Side-chain replacements in a nanobody against a SocA-like Panacea domain protein

The target was an antitoxin SocA-like Panacea domain-containing protein from Katanobacteria: MSVKKGAAQSKLESLILYFASNIPLHLGKKKLAKLMYFVDFTAYELLQKPISGEKYKKYLYGPMPVRFYDILDDMVSKNMLEVGEQHAEFTPSTIVAKVSPDLSVFTPIELELIETITNEYKLSTAKELELKAQSEPPYKMVELNEEIPYHLALYRNTFGEMDVEDAD

The starting nanobody (VHH), numbered sequentially rather than by an antibody scheme: QVQLQESGGGLVQAGGSLRLSCAASGYTISTAIMGWYRQAPGKEREFVAAISISGSTDYADSVKGRFTISRDNAKNTVYLQMNSLKPEDTAVYYCAASRFGGPGFAYWGQGTQVTVSS

The site spanned two helical stretches of the target, around Leu46 and Glu112, and a segment near Asn157. The nanobody's framework met target residues 46 to 48, CDR2 faced Pro108, Ile109 and Glu112, and CDR3 reached Leu46 and Asn157. All structures and binding effects described here were computed, not measured.

1. A50M was expected to reduce affinity sharply. Binder Ala50, in CDR2, only grazed target Leu47 and Ile109, and with methionine the complex could not be placed reliably. The gap was probably too small for a long side chain.

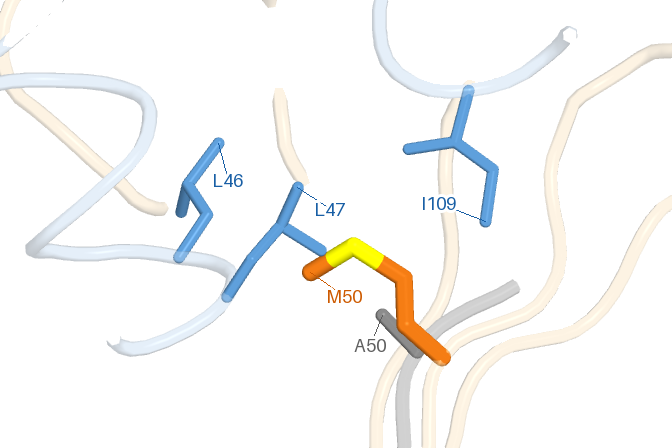
A50M beside target Leu46, Leu47 and Ile109, with the old side chain gray, the new one orange and target residues blue. Each close-up shows one of several predicted models, with close polar atoms joined by dashes; some don't hold up in repeat predictions, and the text doesn't count them.

2. With S54Y, predicted affinity fell. Binder Ser54 had hydrogen-bonded to target Glu112 through both backbone and side chain, whereas tyrosine merely rested against it. A ring seemed a poor exchange for those bonds, even with new packing between binder Trp108 and target Asn157.

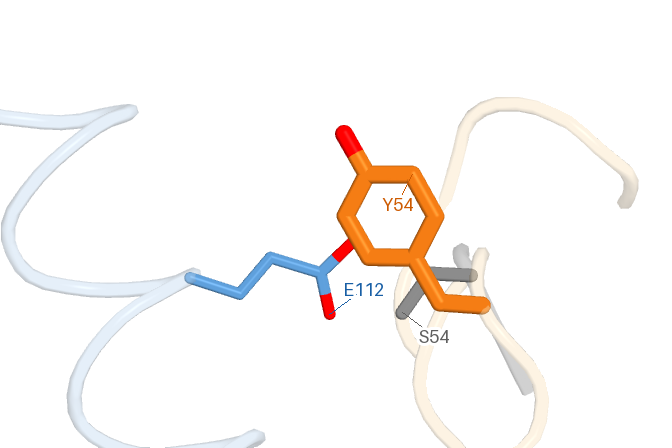
S54Y with target Glu112.

3. D58N came out far behind in the prediction. Binder Asp58 had formed a salt bridge with target Lys49, and the neutral amide left no dependable pose. Since the two side chains are similar in shape, the charge was the likely loss.

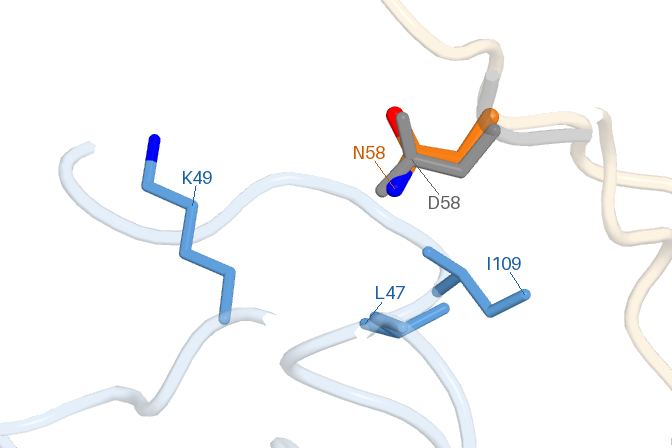
D58N among target Leu47, Lys49 and Ile109.

4. The S56M variant was predicted to bind much more weakly. Binder Ser56 had sat against target Pro108, and methionine yielded no convincing complex, which suggested little room beside the proline ring.

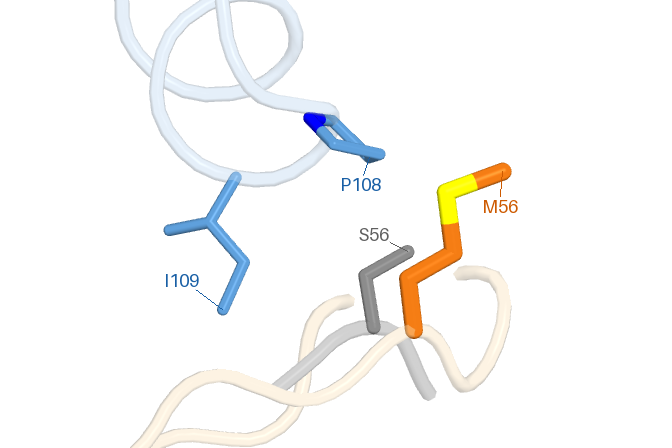
S56M near target Pro108 and Ile109.

5. I53S was expected to enhance affinity. Serine kept the backbone hydrogen bond that binder Ile53 made to target Glu112 and added one from its side chain, a hydroxyl being a natural partner for a carboxylate. Binder Ser54 gave up its backbone bond, while binder Ile33 and Tyr94 gained packing on target Glu112 and Phe159, respectively. This variant became the current lead.

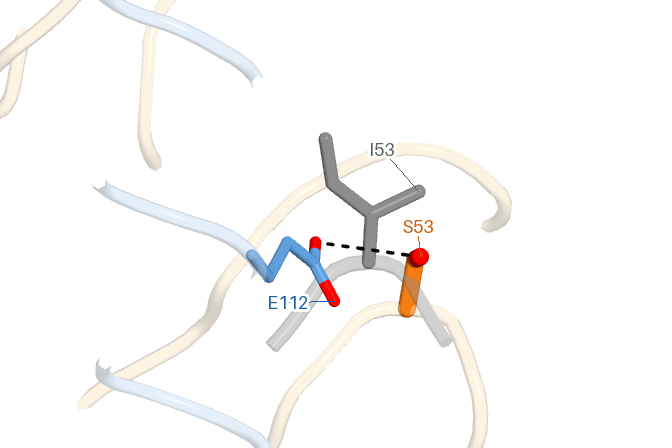
I53S with target Glu112.

6. I51L+G102H+A106V came out behind the current lead in the prediction. Binder positions 51 and 102 stayed marginal, while Val106 packed against target Glu45 and Leu46 and made a backbone bond to Asn157. Binder Arg45 and Tyr94 lost their hold on target Phe159. No single replacement could be blamed.

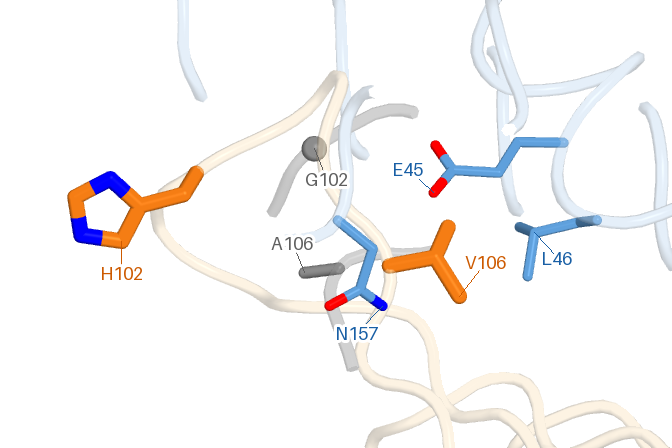
A106V and G102H with target Glu45, Leu46 and Asn157, the old binder superposed on the new pose.

7. Predicted affinity rose with S53T+R99Y+Y107R. Binder Thr53 kept both hydrogen bonds to target Glu112 and added packing, plausibly through its methyl group. CDR3 positions 99 and 107 had no lasting target contact before or after. In the framework, Tyr37, Glu44 and Arg45 gained contacts with target Phe159, Tyr155 and Asn157, respectively. Credit could not be divided, and all three replacements were carried forward.

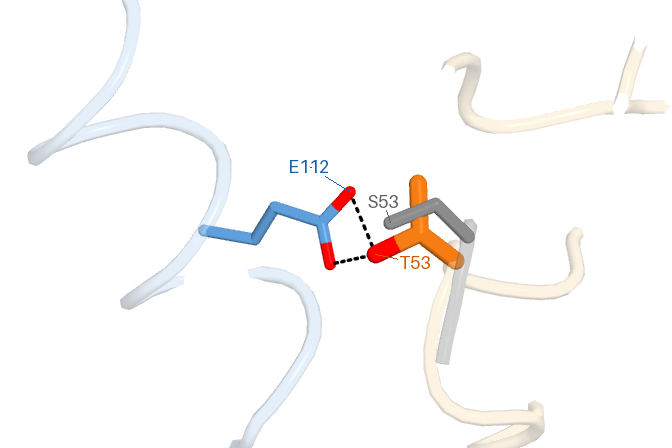
S53T with target Glu112.

8. S56R was predicted to bind far more weakly. The packing of binder Ser56 on target Pro108 gave way to an unreliable pose, although target Glu112 offered an opposite charge nearby. As with methionine, length was probably the difficulty.

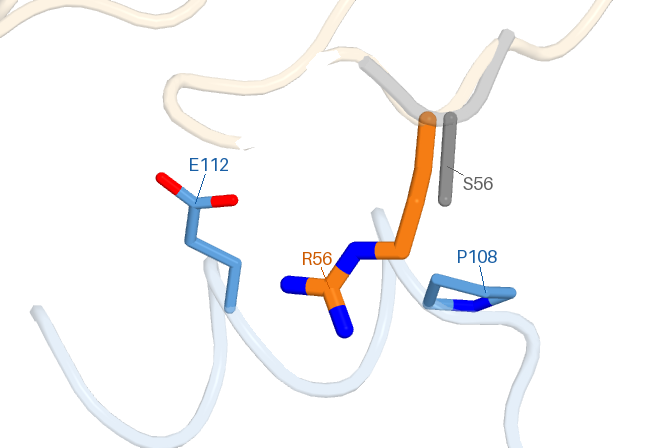
S56R near target Pro108 and Glu112.

9. A106L came out ahead in the prediction. Binder Ala106 had only brushed target Asn157, but leucine packed on target Glu45 and Leu46, and its backbone bonded to Glu45 and Asn157. The pose shifted, trading the framework contacts gained in variant 7 for binder Ile33 on target Leu46, binder Phe100 on target Glu120 and binder Phe105 on target Thr42. Leucine apparently helped seat CDR3 against the helices, and this became the current lead.

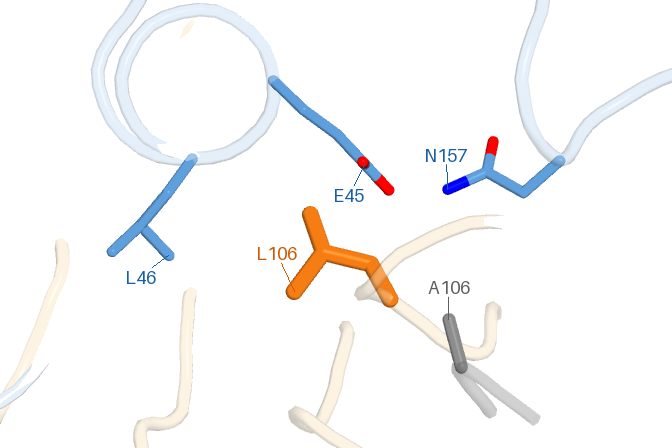
A106L with target Glu45, Leu46 and Asn157.

10. Predicted affinity fell steeply with L106D. Aspartate kept none of the leucine's contacts, and binder Ile33, Phe100 and Phe105 each lost some packing. A carboxylate was presumably unwelcome beside the target's acidic Glu45 and nonpolar Leu46.

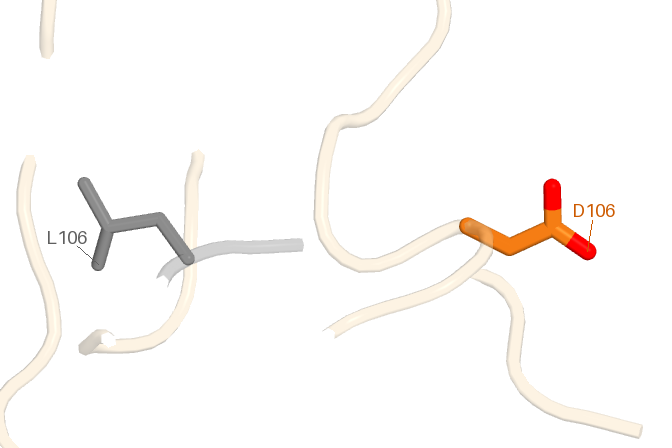
L106D, with the old binder superposed on the new pose.

11. L106I was expected to reduce affinity greatly. Isoleucine still packed on target Glu45 and Leu46 but lacked both of the leucine's backbone bonds. Binder Phe105 lost its bond to target Glu45, and binder Phe100 left target Ile117 and Glu120, while framework residues gained packing on target Phe159. Hydrophobicity alone was insufficient; branching next to the backbone may have disturbed the loop.

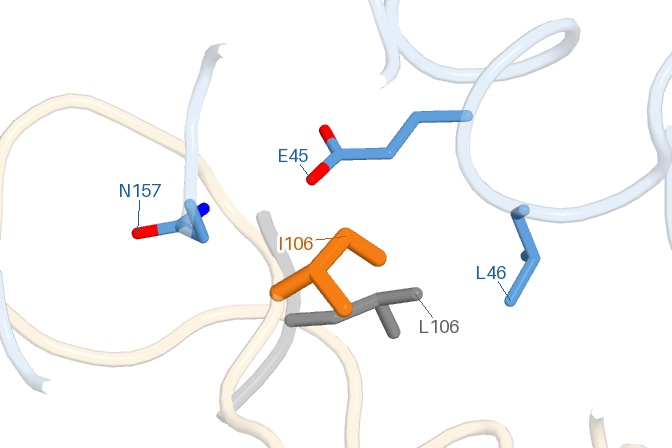
L106I with target Glu45, Leu46 and Asn157.

12. I33L+A50L+F105N came out far behind in the prediction. Binder Leu50 gained packing on target Leu47 and Ile109, but Leu33 in CDR1 lost the isoleucine's hold on target Leu46 and Glu112. Binder Asn105 abandoned the phenylalanine's contacts with target Thr42, Glu45, Leu46 and Leu113. The pose moved, loosening binder Thr53 and Ser56 too. Losing the ring was a plausible cause, though not an isolated one.

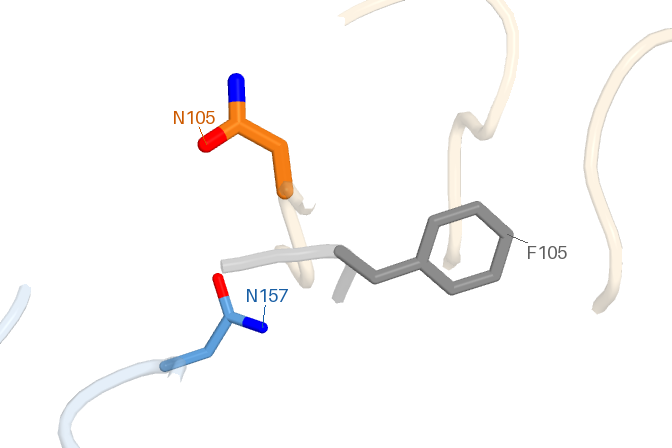
F105N with target Asn157, the old binder superposed on the new pose.

13. S54F+T57Y+G104Q was predicted to bind much more weakly. Both CDR2 positions remained peripheral, while binder Gln104 bonded to the backbone of target Arg156 and packed on Asn157. In the altered pose, binder Phe105 and Leu106 lost their backbone bonds to the target. Replacing the flexible glycine may have reshaped CDR3, but it was not tested alone.

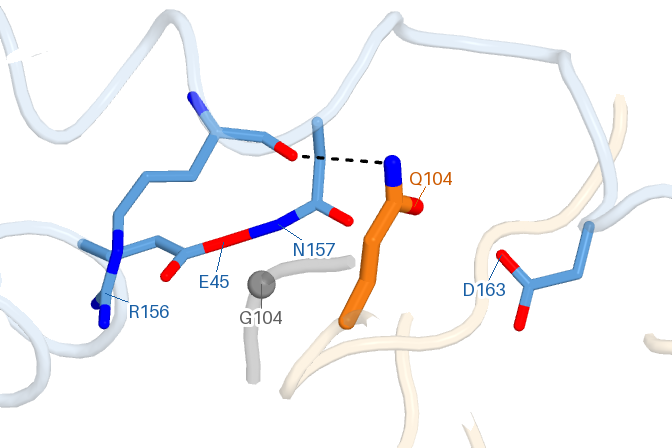
G104Q among target Glu45, Arg156, Asn157 and Asp163.

14. With F100L+G104Y+F105W, predicted affinity dropped sharply. Binder Leu100 lost the phenylalanine's packing on target Thr116, Ile117 and Glu120. Binder Tyr104 lay against target Arg156, but Trp105 left the Leu46 patch and only skimmed target Met162. The pose changed and binder Leu106 lost both backbone bonds. New framework and CDR2 contacts apparently could not offset this combined disruption.

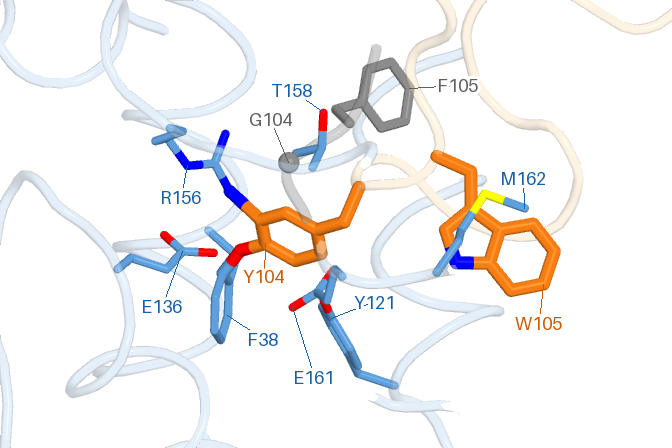
G104Y and F105W with target residues including Phe38, Tyr121, Arg156 and Met162.

15. S54N left predicted affinity essentially unchanged. By now binder Ser54 made only glancing contact with target Glu112, as did asparagine, so there was probably little to lose. The current lead was retained.

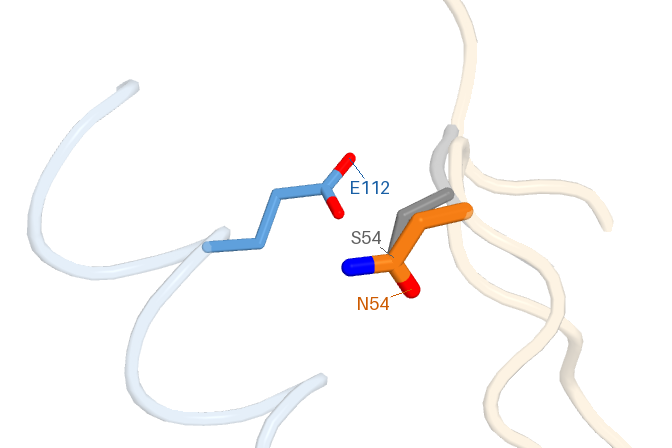
S54N with target Glu112.

16. D58E+F105P+L106F was expected to reduce affinity. Binder Asp58 had become marginal, and the longer glutamate bonded to target Thr107 and packed there and on Ile109. However, binder Pro105 lost the phenylalanine's contacts, and Phe106 kept only the backbone bond to target Asn157. As the pose shifted, binder Phe100 left target Ile117 and Glu120. The CDR3 losses seemed to outweigh the gains around Ile109.

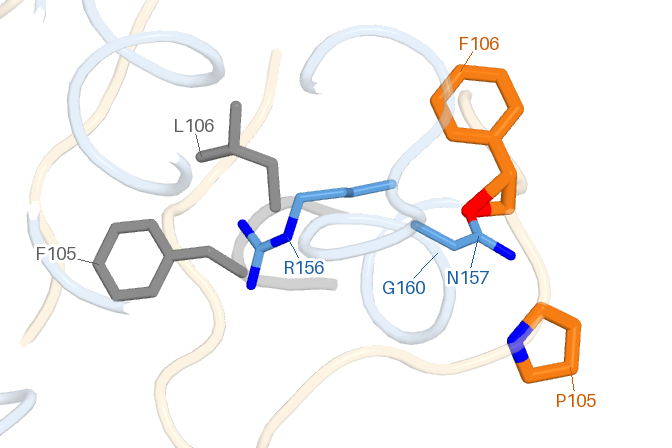
L106F and F105P with target Arg156, Asn157 and Gly160, the old binder superposed on the new pose.

17. S54I came out about level in the prediction and was not adopted. Like serine, binder Ile54 scarcely met target Glu112, suggesting that the position no longer needed a polar group.

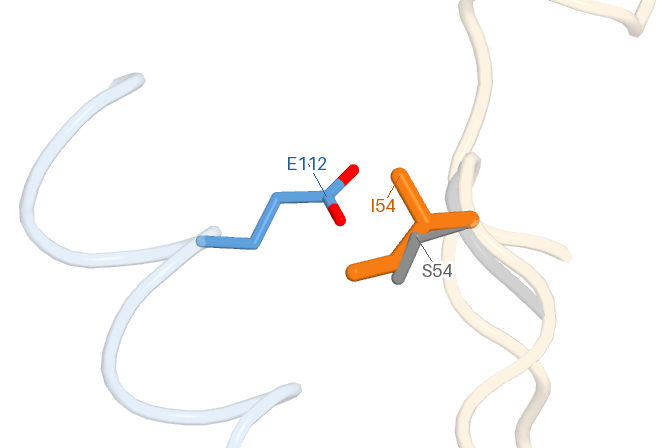
S54I with target Glu112.

18. The T53I+S54I+G101F variant was predicted to bind more weakly. Binder Ile53 kept the backbone bond and packing at target Glu112 but lost the side-chain bond. Binder Ile54 gained a backbone bond there, and position 101 stayed clear of the target. Because S54I alone was neutral and I53S had helped, the missing hydroxyl was the likeliest cause, though G101F could not be excluded.

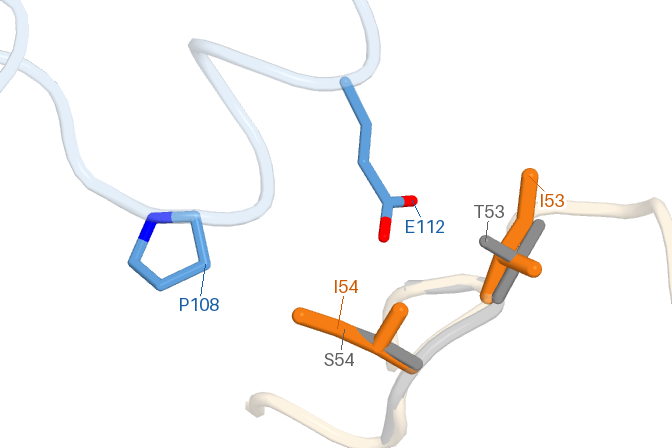
T53I and S54I with target Pro108 and Glu112.

The best design was variant 9, carrying I53T+R99Y+A106L+Y107R relative to the start. It was predicted to bind much more tightly than the starting nanobody, with a confidently modelled interface.

Its sequence: QVQLQESGGGLVQAGGSLRLSCAASGYTISTAIMGWYRQAPGKEREFVAAISTSGSTDYADSVKGRFTISRDNAKNTVYLQMNSLKPEDTAVYYCAASYFGGPGFLRWGQGTQVTVSS

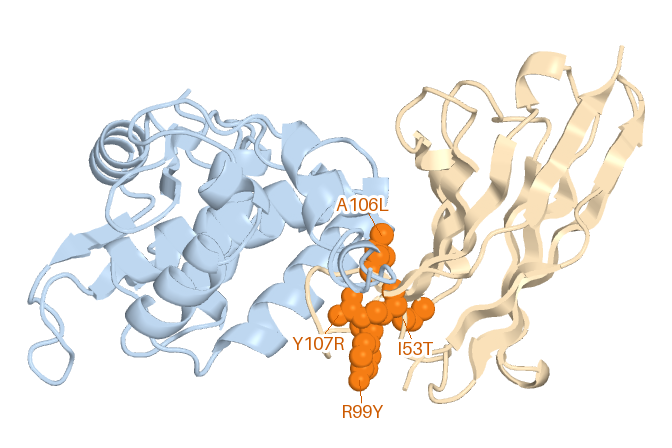
The final complex, with the target pale blue, the binder pale orange and side chains differing from the start as orange spheres.

Against this target, the predictions favored a binder that covered Leu46 with nonpolar side chains and offered hydrogen bonds to Glu45, Glu112 and Asn157. In CDR3, that meant leucine at 106, with its backbone bonded to target Glu45 and Asn157; neither isoleucine nor aspartate could substitute. Binder Phe105 covered target Thr42, Leu46 and Leu113, and binder Phe100 lay on target Thr116, Ile117 and Glu120. Both rings, and binder Gly104, seemed worth keeping, although they were only replaced in combinations. Binder Ile33, Tyr37, Arg45 and Phe47 held target residues 46 to 48, and binder Trp108 met target Asn157.

In CDR2, the predictions favored a small hydroxyl side chain at 53 facing target Glu112, and short residues at 50 and 56. Acidic Asp58 mattered in the starting pose, though its salt bridge later faded. Position 54 tolerated asparagine or isoleucine in the final background, whereas tyrosine had fared worse in the starting one. The main things to avoid were long side chains at 50 or 56, a negative charge at 106, and changes that cost CDR3 its backbone bonds to target Glu45.